# Tuning a minibinder against an archaeal peptidyl-tRNA hydrolase

The target is an archaeal peptidyl-tRNA hydrolase, an enzyme that frees tRNA from unfinished peptides. The binder is a helical protein of 93 residues. All structures and binding outcomes here are computed predictions, and none has been measured.

Target sequence: MHWRTVETVAAAQLCPPRWGNDLTSRGDPGFVAPKLVVCVRTDLGMGKGKTAAQVGHASVRAAEAARRQDQSTSKAWKDAGQPKVVVTVTGSDELDEIRREARAANLPTHTVTDAGRTQLEPGTTTCLAVGPADGDRVDAVTGHLTLL

Starting binder: GSKELKRELKKLLKSSEFWETVNDADNKYFENASDILVDIFKGYVKDVKEAKKELRNYVKDFQQAVKTAPNKKDKKIAEKAIKALKKVIKLLQ

Predicted complex (target, then binder):
């Protein structure tokens, strides 16, 4: 599949995003489309429906935040078909490490928690969205994780 | 003292009502206060001053949401989140 090269104008990044990626592009032929990765806790006993709803919450929040805060990344991501990958983590420590790494790399993050009205403890993180952001930068944080 | 504030913060962050309040606002207004709140809850905050600054930025976002809310229900969602975040700021030492 031909990957469409998108020229990024450095001046378009003069209005700094809240937590955005610097999208300076120099016409690099290896340019990778932005992607969104959603990391899901598989150790919580969540059913398929709840898991899907939590991924939906994370994805919609990440997409709208990018639209407001980093319009060029949002447009590139949407133009590429909103690429999304769902990966798994098996415990809260692994998820917390991914969140800390993503934040340290200035990647967008969105944490979904459970309120704890049923089986889960209040404030339990169920999933984490990373991105949409430069695909290589997202992969550096999440690329080792197993697909759902 | 400081020990009492830590106990009150822990009690607040173990409350289902607190997380419902935050989740409703993050979902309605596409915000992400949950990121820093989870770090606070887990004891991962290294710089309390920066954590408070981040929380104050979310308070500002929700205050703007109050001004533009199209109905009383949406306005109340944002108002409850502001109150919850201000409690965390007050208790965080």
């Amino acid at each position: 599949m031909h990957w469409r090269t998108v020229e990024t104008v450095a001046a378009a990044q003069l209005c700094p995003p809240r937590w955005g990626n610097d999208l300076t592009s120099r016409g690099d032929p290896g340019f990778v489309a932005p992607k969104l990765v959603v990391c899901v806790r598989t150790d919580l006993g969540m059913g398929k429906g709840k898991t899907a709803a939590q991924v939906g919450h994370a994805s919609v929040r990440a997409a709208e935040a990018a639209r407001r805060q980093d319009q060029s990344t949002s447009k590139a991501w949407k133009d590429a078909g909103q690429p999304k990958v769902v990966v798994t983590v098996t415990g809260s420590d692994e998820l917390d490490e991914i969140r800390r790494e993503a934040r340290a790399a200035n990647l967008p993050t969105h944490t979904v928690t459970d309120a704890g009205r049923t089986q889960l403890e209040p404030g339990t993180t169920t999933c984490l969205a990373v991105g949409p952001a430069d695909g290589d930068r997202v992969d550096a944080v999440t690329g080792h994780l197993t697909l759902l | 003292g400081s020990k009492e504030l830590k106990r009150e913060l822990k009690k607040l962050l173990k409350s289902s009502e607190f997380w419902e309040t935050v989740n409703d606002a993050d979902n309605k207004y596409f915000e992400n206060a949950s990121d820093i709140l989870v770090d606070i809850f887990k004891g991962y905050v290294k710089d309390v001053k920066e954590a408070k600054k981040e929380l104050r930025n979310y308070v500002k976002d929700f205050q703007q949401a109050v001004k533009t809310a199209p109905n009383k229900k949406d306005k109340k969602i944002a108002e409850k989140a502001i109150k919850a975040l201000k409690k965390v700021i007050k208790l965080l030492q």

The starting design docks mainly through its second and third helices and the loop between them. On helix 2, Ser16, Trp19 and Glu20 meet a target loop that includes Ala115, Arg117 and Pro122, while Asn23 hydrogen-bonds to the target's Thr113 and Asp26 pairs with its Arg61. In the connecting loop, Phe30 rests on the target's Val60 and Glu64, and Asn32 bonds to a target strand. From helix 3, Asp35 and Asp39 reach the target's Arg99 and Arg103, and Lys42 reaches its Asp96.

Each mutant carries one swap in the binder and is compared with the template, meaning the best design so far.

## 1. K42N

With K42N, the binder is far less likely to bind, by the model. Lys42, on helix 3, hydrogen-bonds to the target's Ser92 and forms a salt bridge with its Asp96. The mutant has no reliable docked structure, so its contacts cannot be read. Asparagine is shorter and neutral, and probably cannot replace either the reach or the charge of lysine.

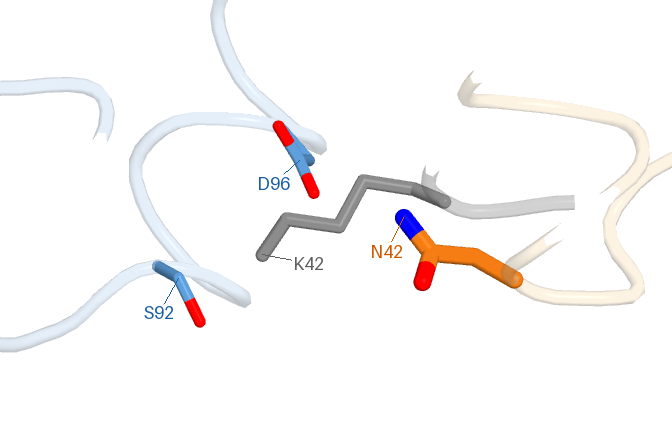
The K42N site beside target Ser92 and Asp96, with the old side chain in gray, the new one in orange and target residues in blue. In every panel, a dashed line is a polar contact in that particular model; only those that persist from model to model count as bonds in the text.

## 2. N27D

N27D leaves the predicted chance of binding about the same. Asn27, on helix 2, only grazes the target's His57 and Arg61. Aspartate rests against His57, hydrogen-bonds to it and makes a salt bridge with Arg61. Elsewhere, the binder's Asp35 loses hydrogen bonds to target Thr109 and the Thr111 backbone, which may cancel the gain. The template is unchanged.

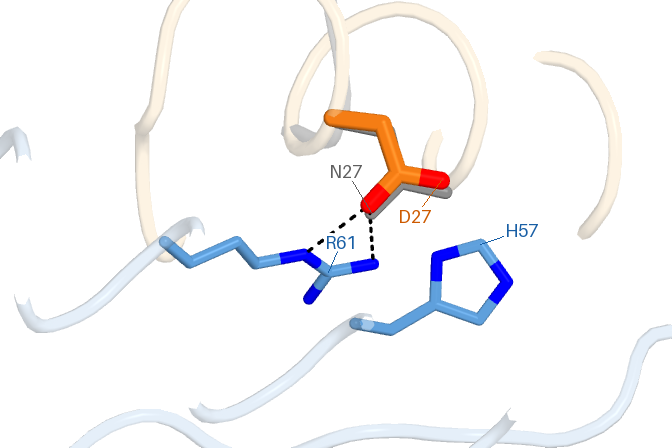
N27D with target His57 and Arg61.

## 3. N32D

The model finds N32D far less likely to bind. In the template, Asn32 lies against the target's His110 and hydrogen-bonds to the backbone of Thr109 and Thr111. The mutant cannot be placed with confidence. Aspartate has nearly the same shape but lacks the amide NH2, so a plausible cause is that it cannot donate hydrogen bonds to the strand's carbonyls.

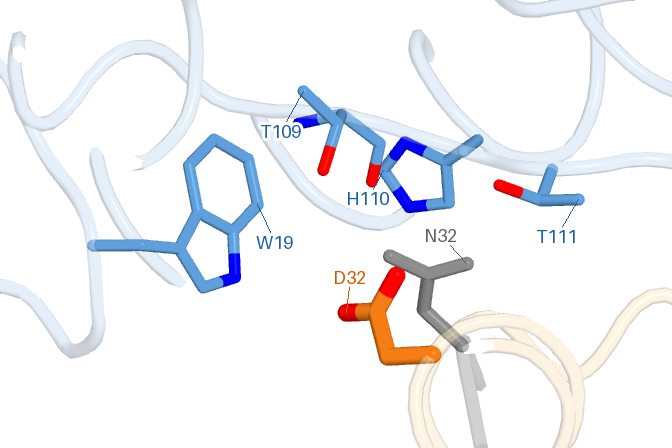
N32D laid onto the template's pose, with target Trp19, Thr109, His110 and Thr111.

## 4. D26I

D26I also makes binding far less likely in the model. Asp26, on helix 2, sits against the target's Arg61 and forms a salt bridge with it. No dependable complex emerges with isoleucine, which presumably leaves the arginine facing a greasy side chain where it had an opposite charge.

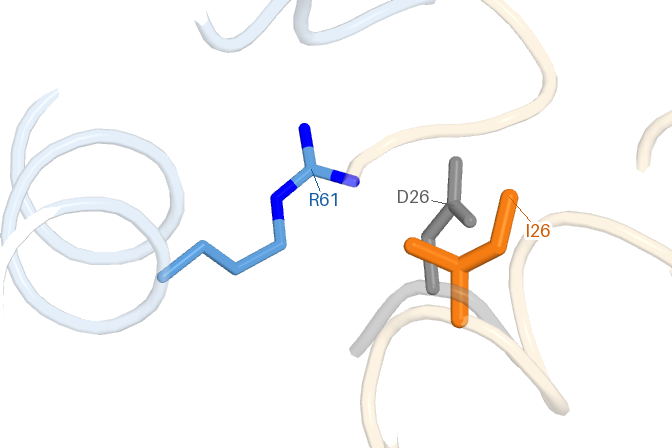
D26I laid onto the template's pose, with target Arg61.

## 5. F41K

The F41K mutant is more likely to bind, by the model, and becomes the template. Phe41, on helix 3, only brushes the target's Pro122 and Gly123. Lysine brushes the same pair and also Glu121. The binder's Lys42 now rests against target Asp96, while its Asp35 loses two hydrogen bonds to the strand and its Glu54 loses a salt bridge with target Arg103.

These contacts do not clearly explain the gain. A flexible positive side chain may simply suit the neighborhood of Glu121 better than an underused aromatic ring.

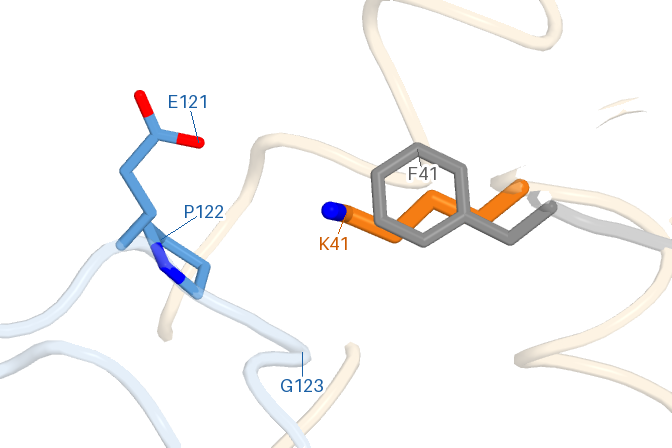
F41K with target Glu121, Pro122 and Gly123.

## 6. D35E

On the new template, D35E is predicted to be far less likely to bind. Asp35, on helix 3, forms salt bridges with the target's Arg99 and Arg103 and hydrogen-bonds to its Thr111. Glutamate keeps the charge, yet gives no trustworthy pose. Its extra methylene probably carries the carboxylate past the spot where it can serve all three partners.

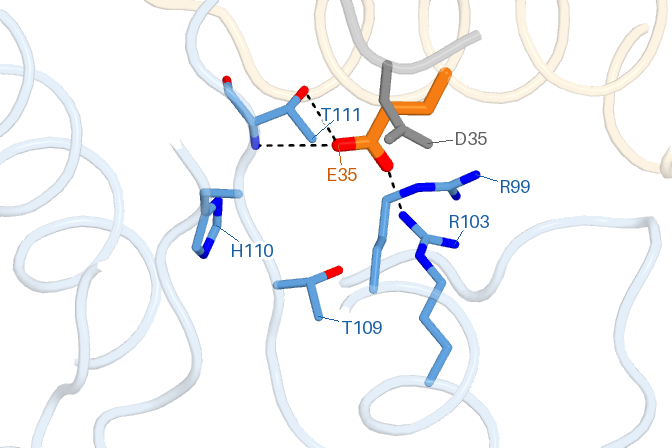
D35E with target Arg99, Arg103, Thr109, His110 and Thr111.

## 7. N32Q

Binding becomes far less likely with N32Q, according to the model. In this template, Asn32 holds the target strand as before and also hydrogen-bonds to target Arg61. Glutamine preserves the amide but lengthens the side chain, and the docking becomes uncertain. Together with N32D, this suggests that the site needs both the amide and the short reach of asparagine.

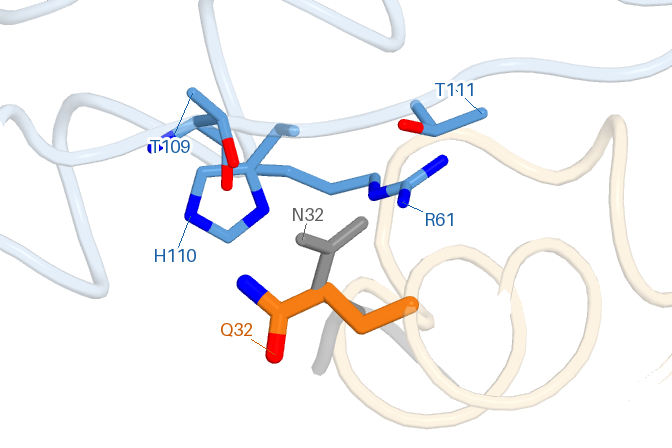
N32Q laid onto the template's pose, with target Arg61, Thr109, His110 and Thr111.

## 8. V38N

The model rates V38N far less likely to bind. Val38, on helix 3, lightly touches the target's Arg99, Thr111, Thr113, Gly123 and Thr125. Asparagine adds a hydrogen bond to Thr113, and the binder's Lys41 gains one to the target's Pro122 backbone. However, binder Asn27 comes off target His57, Asn32 loses its bond to the Thr111 backbone, and Asp39 loses its salt bridge with Arg103.

Valine may work as a small nonpolar spacer that keeps its neighbors aligned. A new hydrogen bond does not guarantee a better interface.

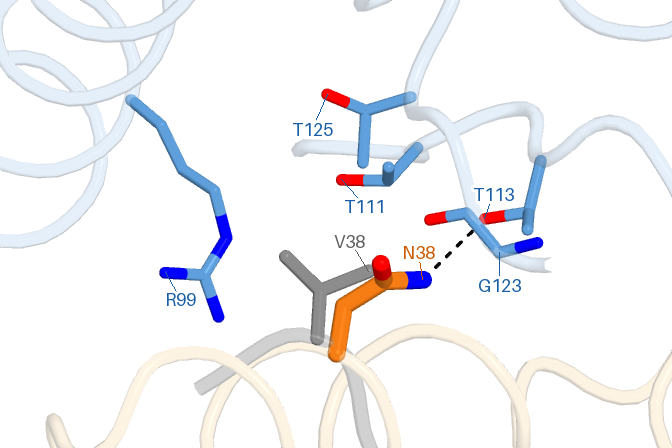
V38N with target Arg99, Thr111, Thr113, Gly123 and Thr125.

## 9. S15P

S15P gives a design that is far less likely to bind, by the model. Ser15 lies in the loop just before helix 2 and hardly touches the target's Pro122, so lost contacts explain little. The mutant has no convincing placement. Proline restricts the backbone and removes its NH, which could disturb the interface residues that follow, Ser16 and Trp19.

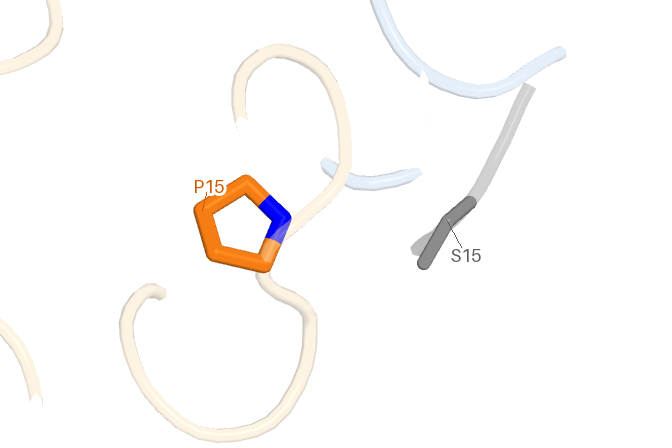
S15P laid onto the template's pose, with no target residue close enough to be drawn.

## 10. S34R

With S34R, the modelled likelihood of binding falls steeply. Ser34, on helix 3, sits in light contact with the target's Thr111 and Thr113. With arginine there, the model settles on no clear complex. The likely problem is space, since a long, charged side chain has to fit where serine faces the strand.

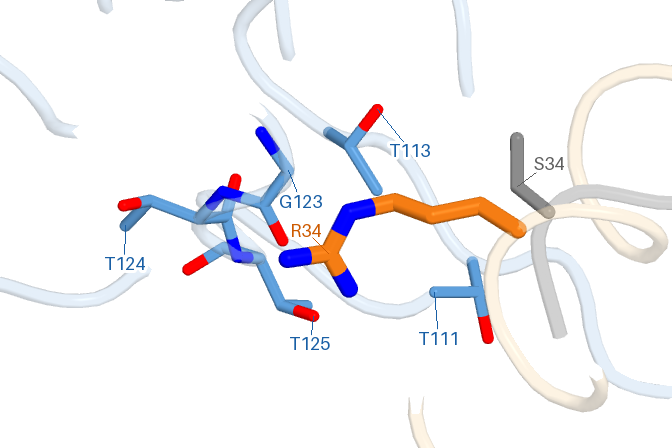
S34R laid onto the template's pose, with target Thr111, Thr113, Gly123, Thr124 and Thr125.

## 11. E17D

E17D comes out far less likely to bind in the prediction. Glu17, on helix 2, makes only glancing contact with the target's Arg117, and the mutant yields no reliable pose. So slight a contact does not account for so large an effect. Aspartate is shorter and less favorable in helices, and either difference might matter.

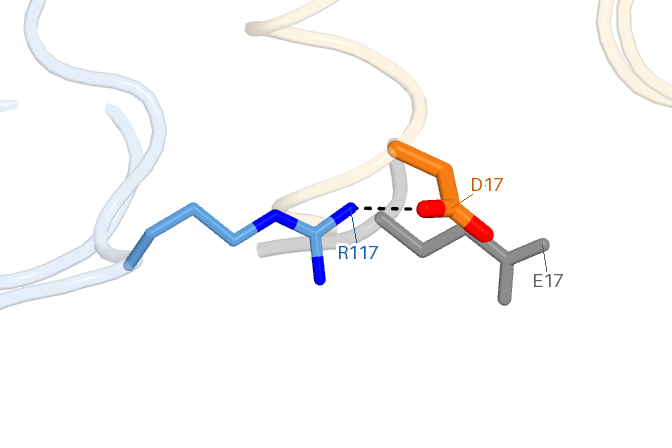
E17D with target Arg117.

## 12. N27D

Made on the template carrying F41K, N27D is more likely to bind, by the model, and the double mutant becomes the template. Asn27 here already rests on the target's His57. Aspartate keeps that contact and adds a hydrogen bond to His57 and a salt bridge with target Arg61, which now has two acidic partners in binder Asp26 and Asp27.

The same swap made no clear difference in mutant 2, where Asp35 lost two hydrogen bonds. This template already lacks those bonds, and nothing else is lost, which may be why the benefit shows. A swap's value can depend on its background.

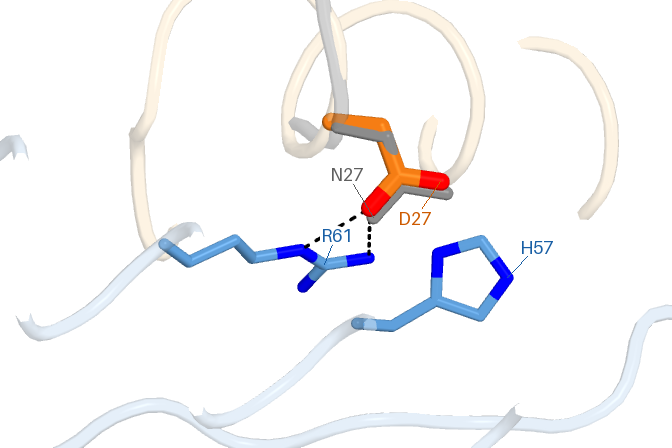
N27D with target His57 and Arg61.

## 13. E17R

The model judges E17R far less likely to bind. Where Glu17 skims the target's Arg117, arginine keeps no steady contact with the target. The binder's Ser16 loses its hydrogen bond to the target's Gly116 backbone, although Asp35 regains one to Thr109. Repulsion from Arg117 may contribute, but E17D kept the negative charge and also fared poorly. Glutamate's length and charge may both help position this end of helix 2.

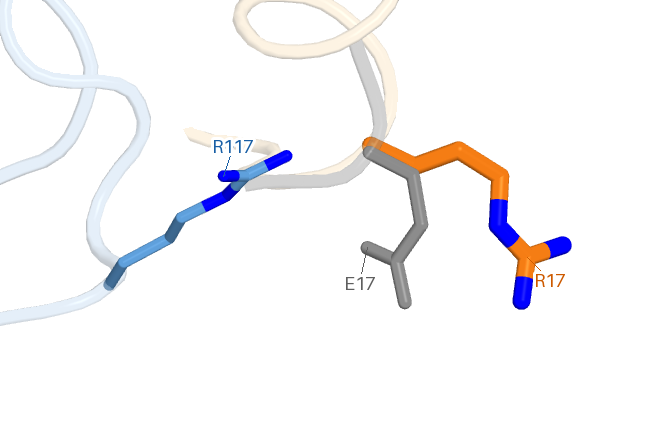
E17R with target Arg117.

## 14. F30I

F30I makes the binder far less likely to bind, by the model. Phe30, in the connecting loop, lies against the target's Glu64 and Arg68. Isoleucine holds no lasting contact, and the binder shifts. Its Ser16 and Asn23 lose hydrogen bonds to target Gly116 and Thr113, and Asn32 leaves His110. New links from binder Lys14 to target Glu121 and from Tyr44 to Asp93 do not compensate. The broad, flat ring seems to brace the pose in a way that a branched side chain cannot.

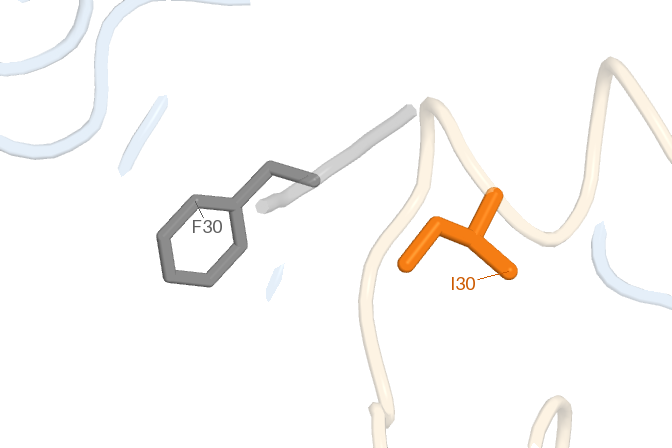
F30I with the old binder laid onto the new pose, and no target residue close enough to be drawn.

## 15. Y44Q

Y44Q is about as likely to bind as the template in the model, and is not carried forward. Tyr44, in the loop after helix 3, rests on the target's Asp96 and hydrogen-bonds to it. Glutamine only brushes Asp96 and Arg99. The tyrosine contact appears dispensable, perhaps because the binder's Lys42 also engages Asp96.

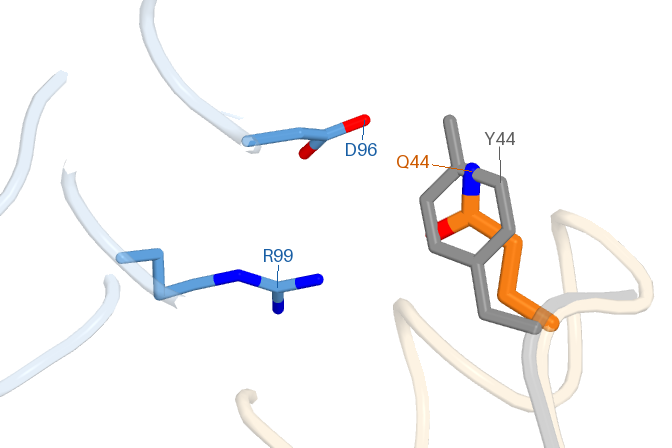
Y44Q with target Asp96 and Arg99.

## The final design

The best design is N27D+F41K, which the model finds far more likely to bind than the starting design. Its interface is predicted with confidence, and in this structure the binder's Lys41 forms a salt bridge with target Glu121 and rests on Gly123.

Final binder: GSKELKRELKKLLKSSEFWETVNDADDKYFENASDILVDIKKGYVKDVKEAKKELRNYVKDFQQAVKTAPNKKDKKIAEKAIKALKKVIKLLQ

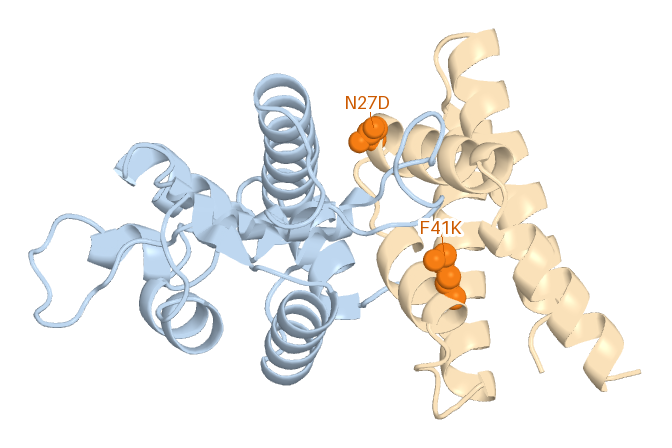
The final complex, with the target in pale blue, the binder in pale orange and the side chains changed by N27D+F41K as orange spheres.

## What this target wants

The predictions favor a binder that answers the target's charges at the right distance. That means aspartates at binder positions 26 and 27 for target Arg61 and His57, a short aspartate at 35 for Arg99 and Arg103, and lysines at 41 and 42 for Glu121 and Asp96. They also favor asparagine at 32 to hold the strand's backbone and phenylalanine at 30 to lie against Glu64 and Arg68. Binder Ser16, Trp19, Glu20, Asn23 and Asp39 make contacts in both the starting and final designs, but were never swapped.

The model argues against proline at 15, a bulky arginine at 34, a polar asparagine at 38, and aspartate or arginine in place of Glu17, even though these positions touch the target only lightly. Position 44 tolerates glutamine. At 32 and 35, even one extra methylene is best avoided.